# Nanobody substitutions against a bacterial glyoxalase-family protein

Target, a bacterial glyoxalase/fosfomycin resistance/dioxygenase domain-containing protein: MTSQLNPYLNFAGNTREAMGFYHRVFGGEFALTTFAKFGTTDPAIADQIMHGRLRTPTGHVLMASDLPPGTEIRRGNANTVCLSGDDADELRRWWAQLAEGGVVHVPLERQMWGDEFGQCEDRFGTPWMVNIAQQPA

Starting binder, a 116-residue nanobody (VHH): QLQLVESGGGLVQAGGSMRLSCAASGTLEGYIFGWHRQAPGKQRELVAKILERYTHYDDSVKGRFTISRDNTKNTVYLQMNSLKVEDTAVYYCAAELEFDPEYVYWGQGTQVTVSS

Folding the sequences together gives this model.
């Protein structure tokens, strides 16, 4: 038995592209299930993603789906997916890939509290932050 | 390797109800679960499937059958109501990996016989 907390991302028709991008960034196991797989015959949505799942090599799970056509996405500034830890090379690599083609709000740099921190939106509009734990010198 | 064991089949009168269980040897996470059936002399056909909260039913059972899952018991259920003689078949549980949808695990089946 397990209970999990997972980021669940919504997209306006481009979940296939977004999840493929996250698979290239994080690696791991990646699956997309279309509405057609679950009986939908409407050609407007049949190939859209009902449920997408990415399990990273470290066991974290990211999920996503396409919202109904015409749905406006309003992401706002109140929620962010945070990648944190002490593996600086891995976190810097993820940052570089996620930020590519997006908007950097805070460059990944050492901050006054000692950690390396950055904040961006990726090219699909998903907000990320990265925090790399530092040890005092 | 996921193992699936069906139970709950047997003889039931038309109009009756029966609940099938499919016990999985591990977590249900990451799988699309389905119930299929095969009547004598016919091809195996999809009855119902479930992925997370999403369900799909064959038209012949819609409104009469309900698929559900219990992650705490690693078990998938098929509640069959208003049974008809044409529902007589061997019922198989199947699990398909979300990450490898061409790879399907099957149980050994449980017989359901609906008498008139």
């Amino acid at each position: 038995m397990t209970s999990q907390l997972n980021p669940y991302l919504n997209f306006a028709g481009n979940t296939r592209e977004a999840m493929g991008f996250y698979h290239r960034v994080f690696g791991g196991e990646f699956a997309l299930t279309t509405f057609a797989k679950f009986g939908t015959t409407d050609p407007a949505i049949a190939d859209q993603i009902m449920h997408g799942r990415l399990r990273t090599p470290t066991g974290h799970v990211l999920m996503a789906s396409d919202l109904p056509p015409g749905t406006e996405i309003r992401r706002g500034n109140a929620n962010t997916v945070c990648l944190s830890g002490d593996d600086a090379d891995e976190l810097r690599r993820w940052w570089a890939q996620l930020a590519e083609g997006g908007v950097v709000h805070v460059p990944l740099e050492r901050q006054m509290w000692g950690d390396e921190f950055g904040q961006c939106e990726d090219r699909f509009g998903t907000p990320w932050m990265v925090n790399i734990a530092q040890q005092p010198a | 390797q996921l193992q699936l064991v069906e139970s709950g089949g047997g003889l039931v009168q038309a109009g009756g109800s029966m609940r099938l269980s499919c016990a999985a040897s591990g977590t249900l996470e990451g799988y699309i679960f389905g119930w299929h059936r095969q009547a004598p002399g016919k091809q195996r056909e999809l009855v119902a499937k479930i992925l997370e909260r999403y369900t799909h039913y064959d038209d012949s059972v819609k409104g009469r059958f309900t698929i559900s899952r219990d992650n705490t018991k690693n078990t998938v259920y098929l509640q069959m109501n208003s049974l008809k003689v044409e529902d007589t078949a061997v019922y198989y549980c199947a699990a398909e990996l979300e990450f490898d949808p061409e790879y399907v695990y099957w149980g050994q089946g449980t017989q359901v016989t609906v008498s008139s």

The site spans a stretch of target strands, including A31, T33, M50, H51 and R53, and a helix bearing K37 and F38. The binder's CDR2 lies against target F38 and its neighbours, while glutamates from all three CDRs pair with target R53. Residues are numbered sequentially along each chain, without an antibody numbering scheme.

Every binding outcome here is computed from predicted structures, and nothing is measured. Each trial makes a substitution in the baseline, meaning the best design so far.

## 1. G30P

According to the prediction, the G30P variant binds the target worse than the baseline. Binder G30, in CDR1, only grazes target R53, and the proline variant cannot be placed reliably on the target. Proline restricts the backbone and removes its amide hydrogen, so it may distort the loop. G30 stays.

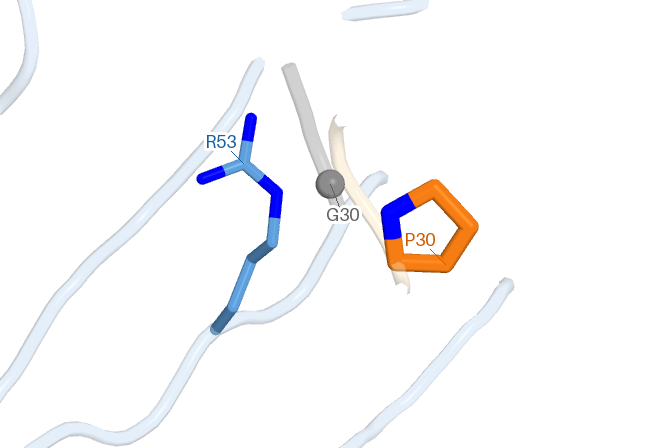
G30P beside target R53, with the old side chain in gray, the new one in orange and the target in blue. The close-ups each come from a single predicted structure, whose polar contacts are dashed; the description keeps to bonds found in a majority of the models.

## 2. L51I

Predicted affinity following L51I turns out far lower. Binder L51, in CDR2, rests against target T33, F38 and H51, bridging the strands and the helix. The variant has no dependable bound structure. Isoleucine is as large and as hydrophobic as leucine, which suggests a problem of shape: it branches closer to the backbone. L51 is kept.

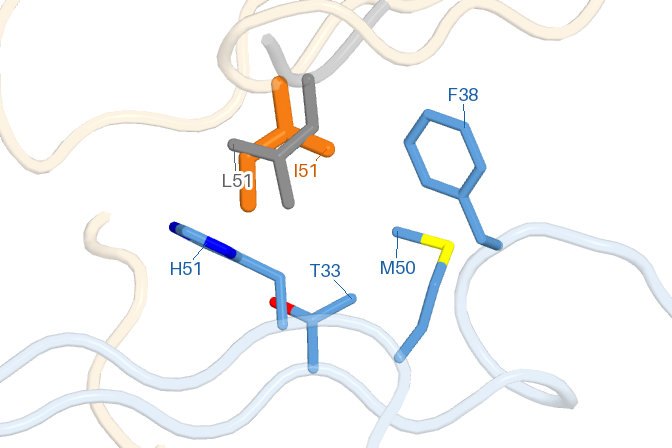
L51I among target T33, F38, M50 and H51.

## 3. L51S

By the model's reckoning, the L51S variant is a much weaker binder than the baseline. Its position on the target is uncertain, so new contacts cannot be read. A small, polar serine probably leaves empty the space that leucine fills between target T33, F38 and H51. The baseline is unchanged.

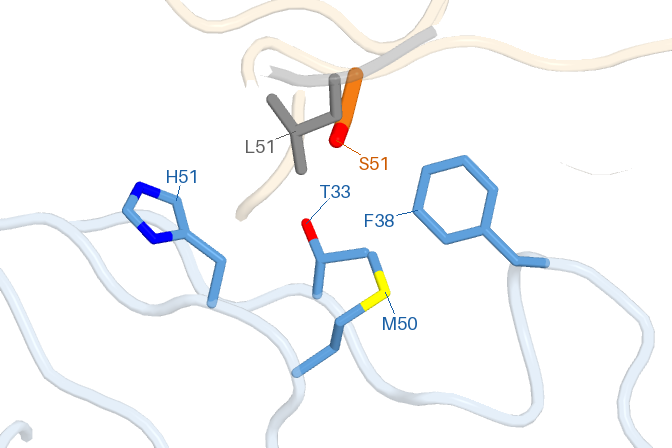
L51S with target T33, F38, M50 and H51.

## 4. E98W

With E98W, the binder is expected to grip the target far less well. Binder E98, in CDR3, forms a salt bridge with target R53, whereas the variant settles into no trustworthy arrangement. Tryptophan both removes the negative charge and adds a bulky ring system, and either could be responsible. E98 stays.

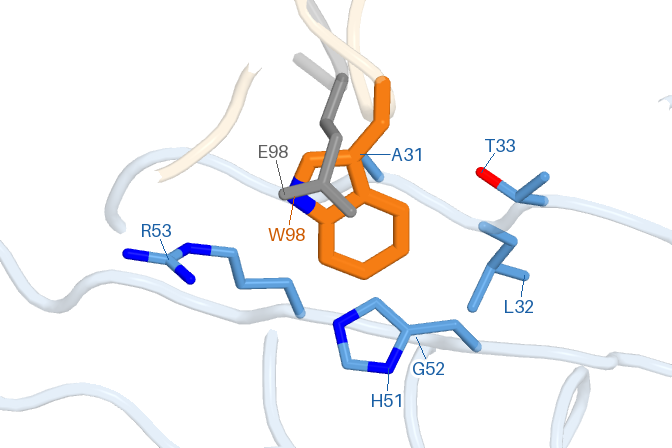
E98W, laid onto the earlier design's pose, near target A31, T33, H51 and R53.

## 5. H56F

Consider H56F. Relative to the baseline, computed affinity is lowered. Binder H56, in CDR2, lies against target F38 and G39 and hydrogen-bonds to the F38 backbone. Phenylalanine keeps a flat ring but cannot make that bond, a plausible cause of the loss, although the variant's complex is too uncertain to confirm it. H56 is retained.

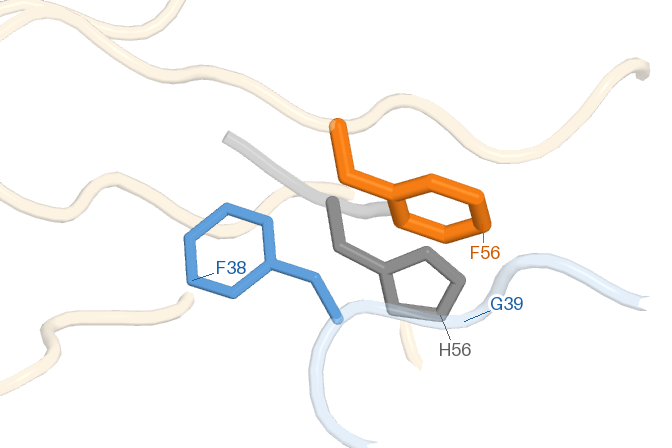
H56F next to target F38 and G39.

## 6. H56V

In comparison to the baseline, the binder carrying H56V shows a large predicted loss of affinity. No reliable binding geometry emerges. Valine offers neither the hydrogen bond to the backbone of target F38 nor a ring to lay against F38 and G39. Since it fares worse than phenylalanine, both features of histidine probably contribute. The substitution is dropped.

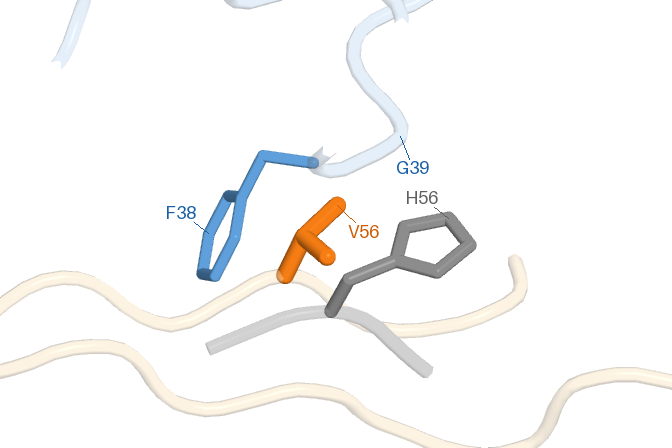
H56V next to target F38 and G39.

## 7. Y54F

According to the prediction, the Y54F variant binds the target better than the baseline. Binder Y54, in CDR2, contacts target F38 and M50. Phenylalanine keeps both contacts and also meets target H51. Removing the hydroxyl may let the ring sit more snugly on this largely nonpolar patch, without the cost of burying a polar group. Y54F is carried forward as the new baseline.

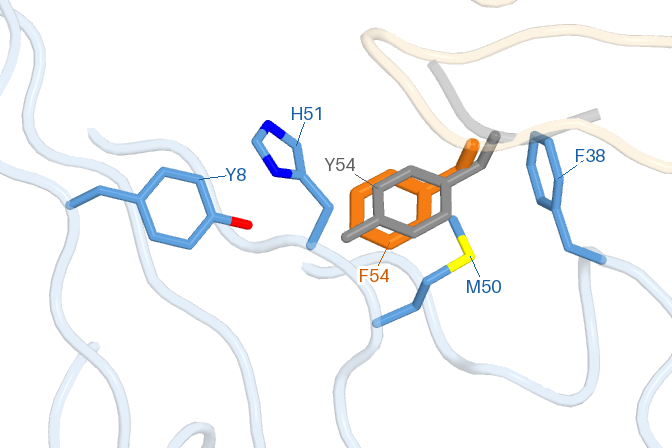
Y54F among target Y8, F38, M50 and H51.

## 8. I32L

Modelled affinity following I32L turns out lower. In the current baseline, binder I32 of CDR1 touches both K37 and F38 on the target helix, while leucine reaches only F38. Moving the branch point apparently draws nonpolar surface away from the target lysine. I32 stays.

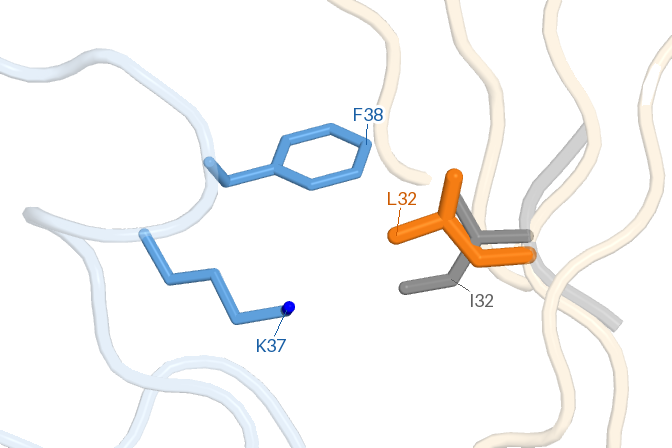
I32L beside target K37 and F38.

## 9. L51M

By the model's reckoning, the L51M variant is a weaker binder than the baseline. Methionine preserves leucine's contacts with target T33, F38 and H51, but the neighbouring binder E52 no longer rests on target H51. The longer, more flexible chain seems able to fill the space while disturbing the fit next to it. L51 is kept.

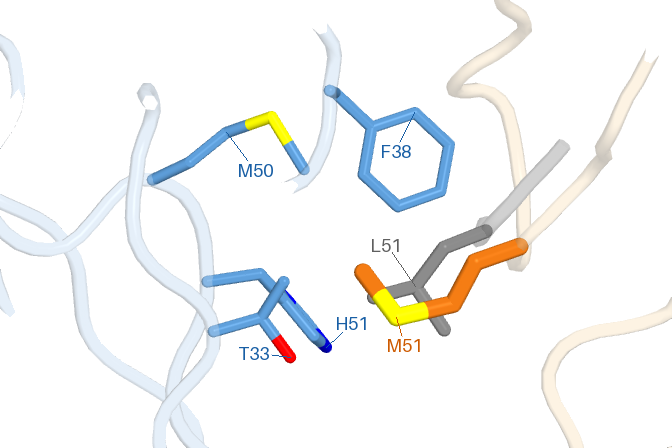
L51M among target T33, F38, M50 and H51.

## 10. F54I

With F54I, the binder is predicted to hold the target much more weakly. Binder F54 lies against target F38, M50 and H51, and the isoleucine variant cannot be positioned with confidence. Hydrophobicity alone appears insufficient here: the reach and flat face shared by tyrosine and phenylalanine probably matter. F54 remains.

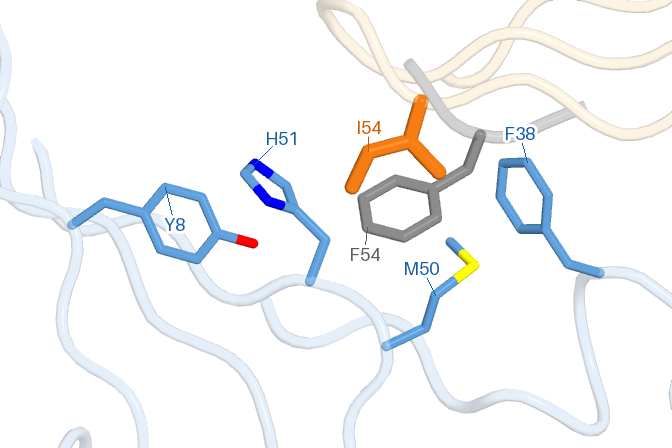
F54I with target Y8, F38, M50 and H51.

## 11. L51V

Consider L51V. Relative to the baseline, predicted affinity is sharply lowered. The model leaves the binding mode unresolved. Valine branches next to the backbone, as isoleucine does, and is shorter, so it probably cannot span target T33, F38 and H51 as leucine does. The baseline stands.

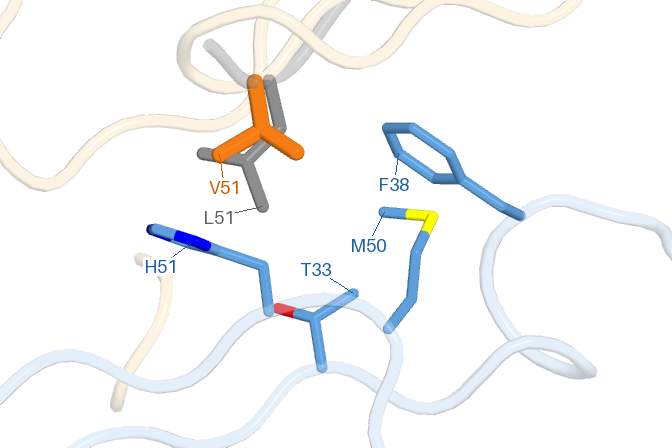
L51V among target T33, F38, M50 and H51.

## 12. L51S

In comparison to the baseline, which now includes Y54F, the binder carrying L51S shows a large loss of computed affinity. As in trial 3, leucine's contacts with target T33, F38 and H51 give way to an ill-defined complex. Phenylalanine at binder position 54 evidently does not compensate for the missing leucine, and L51 stays.

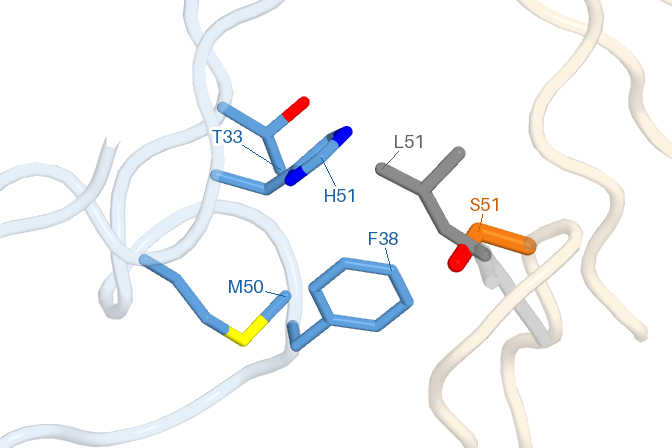
L51S beside target T33, F38, M50 and H51.

## 13. G30A

According to the prediction, the G30A variant binds the target better than the baseline. Binder G30 has no consistent target contact in this baseline, whereas alanine sets its methyl group against target R53. The gain may come from this added packing, or from steadying CDR1 without the severe constraint of proline. G30A joins Y54F in the baseline.

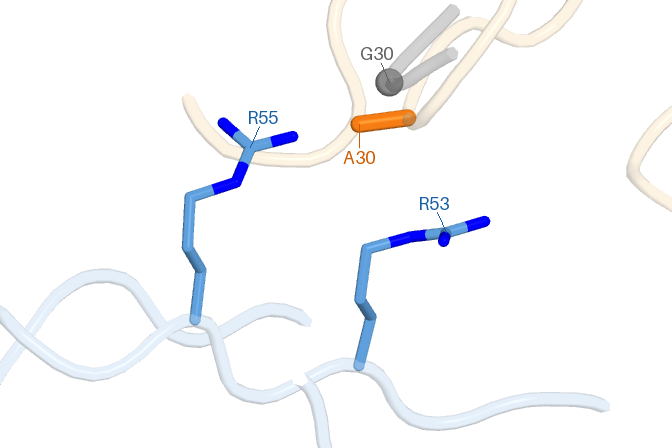
G30A near target R53 and R55.

## 14. E102S

Predicted affinity following E102S turns out higher. Neither glutamate nor serine at this CDR3 position makes a lasting contact with the target, so the contacts do not explain the result. An indirect effect on loop shape or overall charge is possible. The baseline becomes G30A/Y54F/E102S.

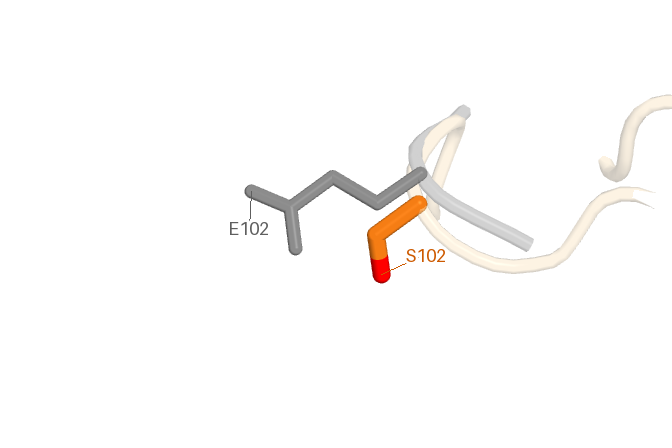
E102S, with no target residue close enough to be drawn.

## 15. A30N

By the model's reckoning, the A30N variant is a weaker binder than the baseline. Binder A30 sits against target R53, while asparagine only brushes target R53 and R55. The larger, polar amide seems to give up alanine's close fit without gaining a hydrogen bond in return. A30 is kept.

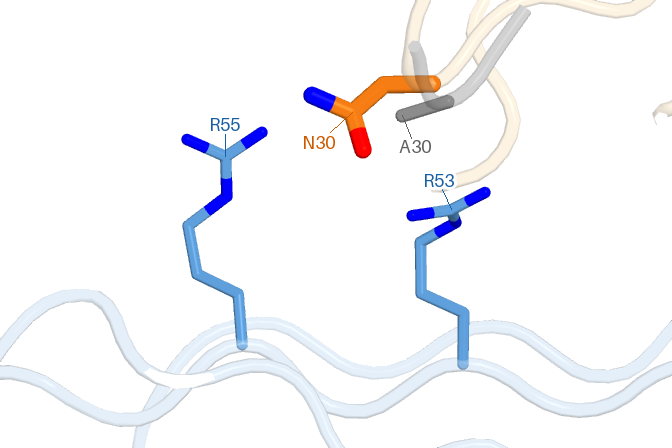
A30N near target R53 and R55.

## 16. E29V

With E29V, the binder is expected to grip the target less well. In the baseline, binder E29 of CDR1 hydrogen-bonds to target Q4 and forms salt bridges with target R53 and R55. Valine is left with only a glancing contact to R53. The loss probably reflects removing a carboxylate from a positively charged patch. Binder E29 stays.

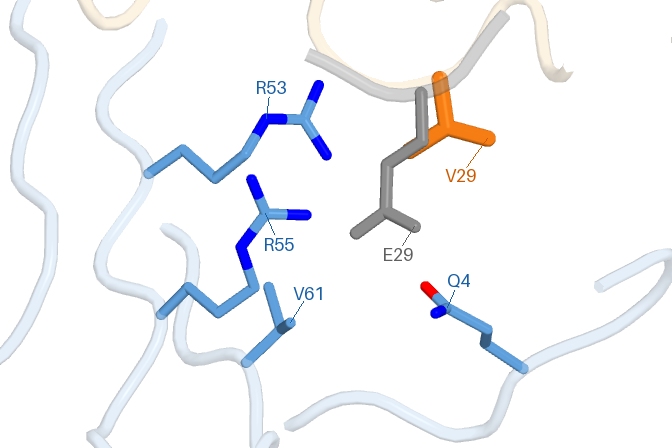
Binder E29V with target Q4, R53, R55 and V61.

## 17. F99E

Consider F99E. Relative to the baseline, modelled affinity is greatly lowered. Binder F99, in CDR3, covers target E29, F30, A31, R53 and R55. Glutamate keeps only the packing against A31 and brings its negative charge close to target E29.

The effects also spread: binder A30 loses its contact with target R53, and binder E98 loses its salt bridge to it, although binder E29 gains packing against that arginine. Lost aromatic surface and charge repulsion probably combine to unsettle this side of the interface. F99 is retained.

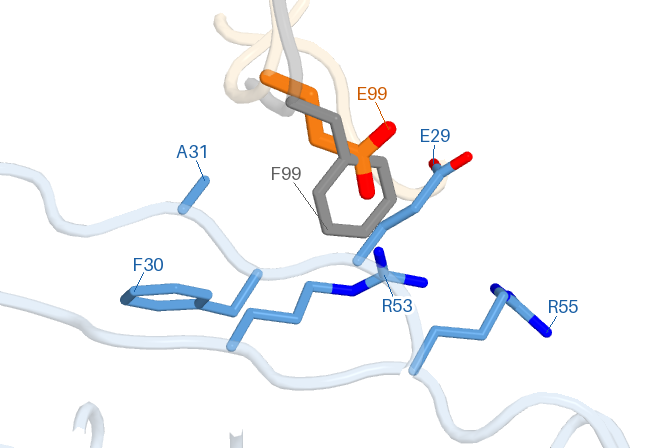
F99E among target E29, F30, A31, R53 and R55.

## The best design

The best design is G30A/Y54F/E102S. It is predicted to bind far better than the starting nanobody, and its interface is modelled with confidence.

Final sequence: QLQLVESGGGLVQAGGSMRLSCAASGTLEAYIFGWHRQAPGKQRELVAKILERFTHYDDSVKGRFTISRDNTKNTVYLQMNSLKVEDTAVYYCAAELEFDPSYVYWGQGTQVTVSS

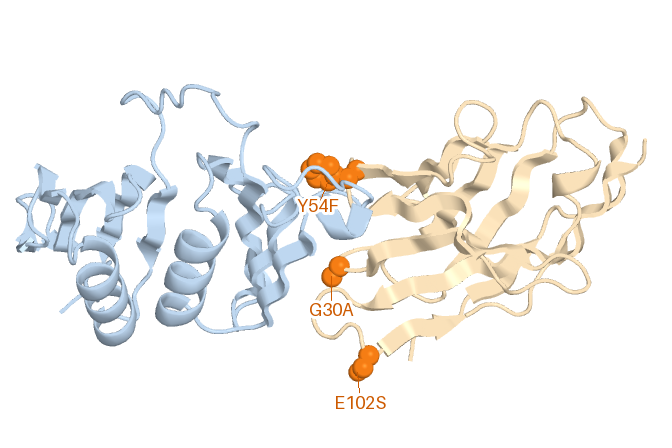
The whole final complex, with the target in pale blue, the binder in pale orange and the side chains that differ from the start as orange spheres.

## What this target wants from a binder

Around target T33, F38, M50 and H51, the predictions favor closely fitted nonpolar side chains. Binder position 51 does best with leucine: methionine is worse, and isoleucine, valine and serine are far worse. Position 54 calls for an aromatic ring, with phenylalanine ahead of tyrosine and isoleucine far behind. Along the target helix, isoleucine is preferred to leucine at binder position 32. At position 56, histidine supplies both a ring and a hydrogen bond to the target backbone.

Around target R53 and R55, the predictions favor negative charge combined with packing. That means glutamates at binder positions 29 and 98, a compact alanine at 30 and a broad phenylalanine ring at 99. Binder E52 and E96 also form salt bridges, with target R53 and K37 respectively, but no trial tests their importance. Serine is favored over glutamate at binder position 102, for reasons the contacts leave open.

The predictions argue against proline or asparagine at binder position 30, against hydrophobic replacements for the glutamates at 29 and 98, and against an acid at 99, where it faces the target's own E29. They also argue against treating hydrophobic residues as interchangeable, since at binder positions 32 and 51 even an isomer lowers the expected affinity.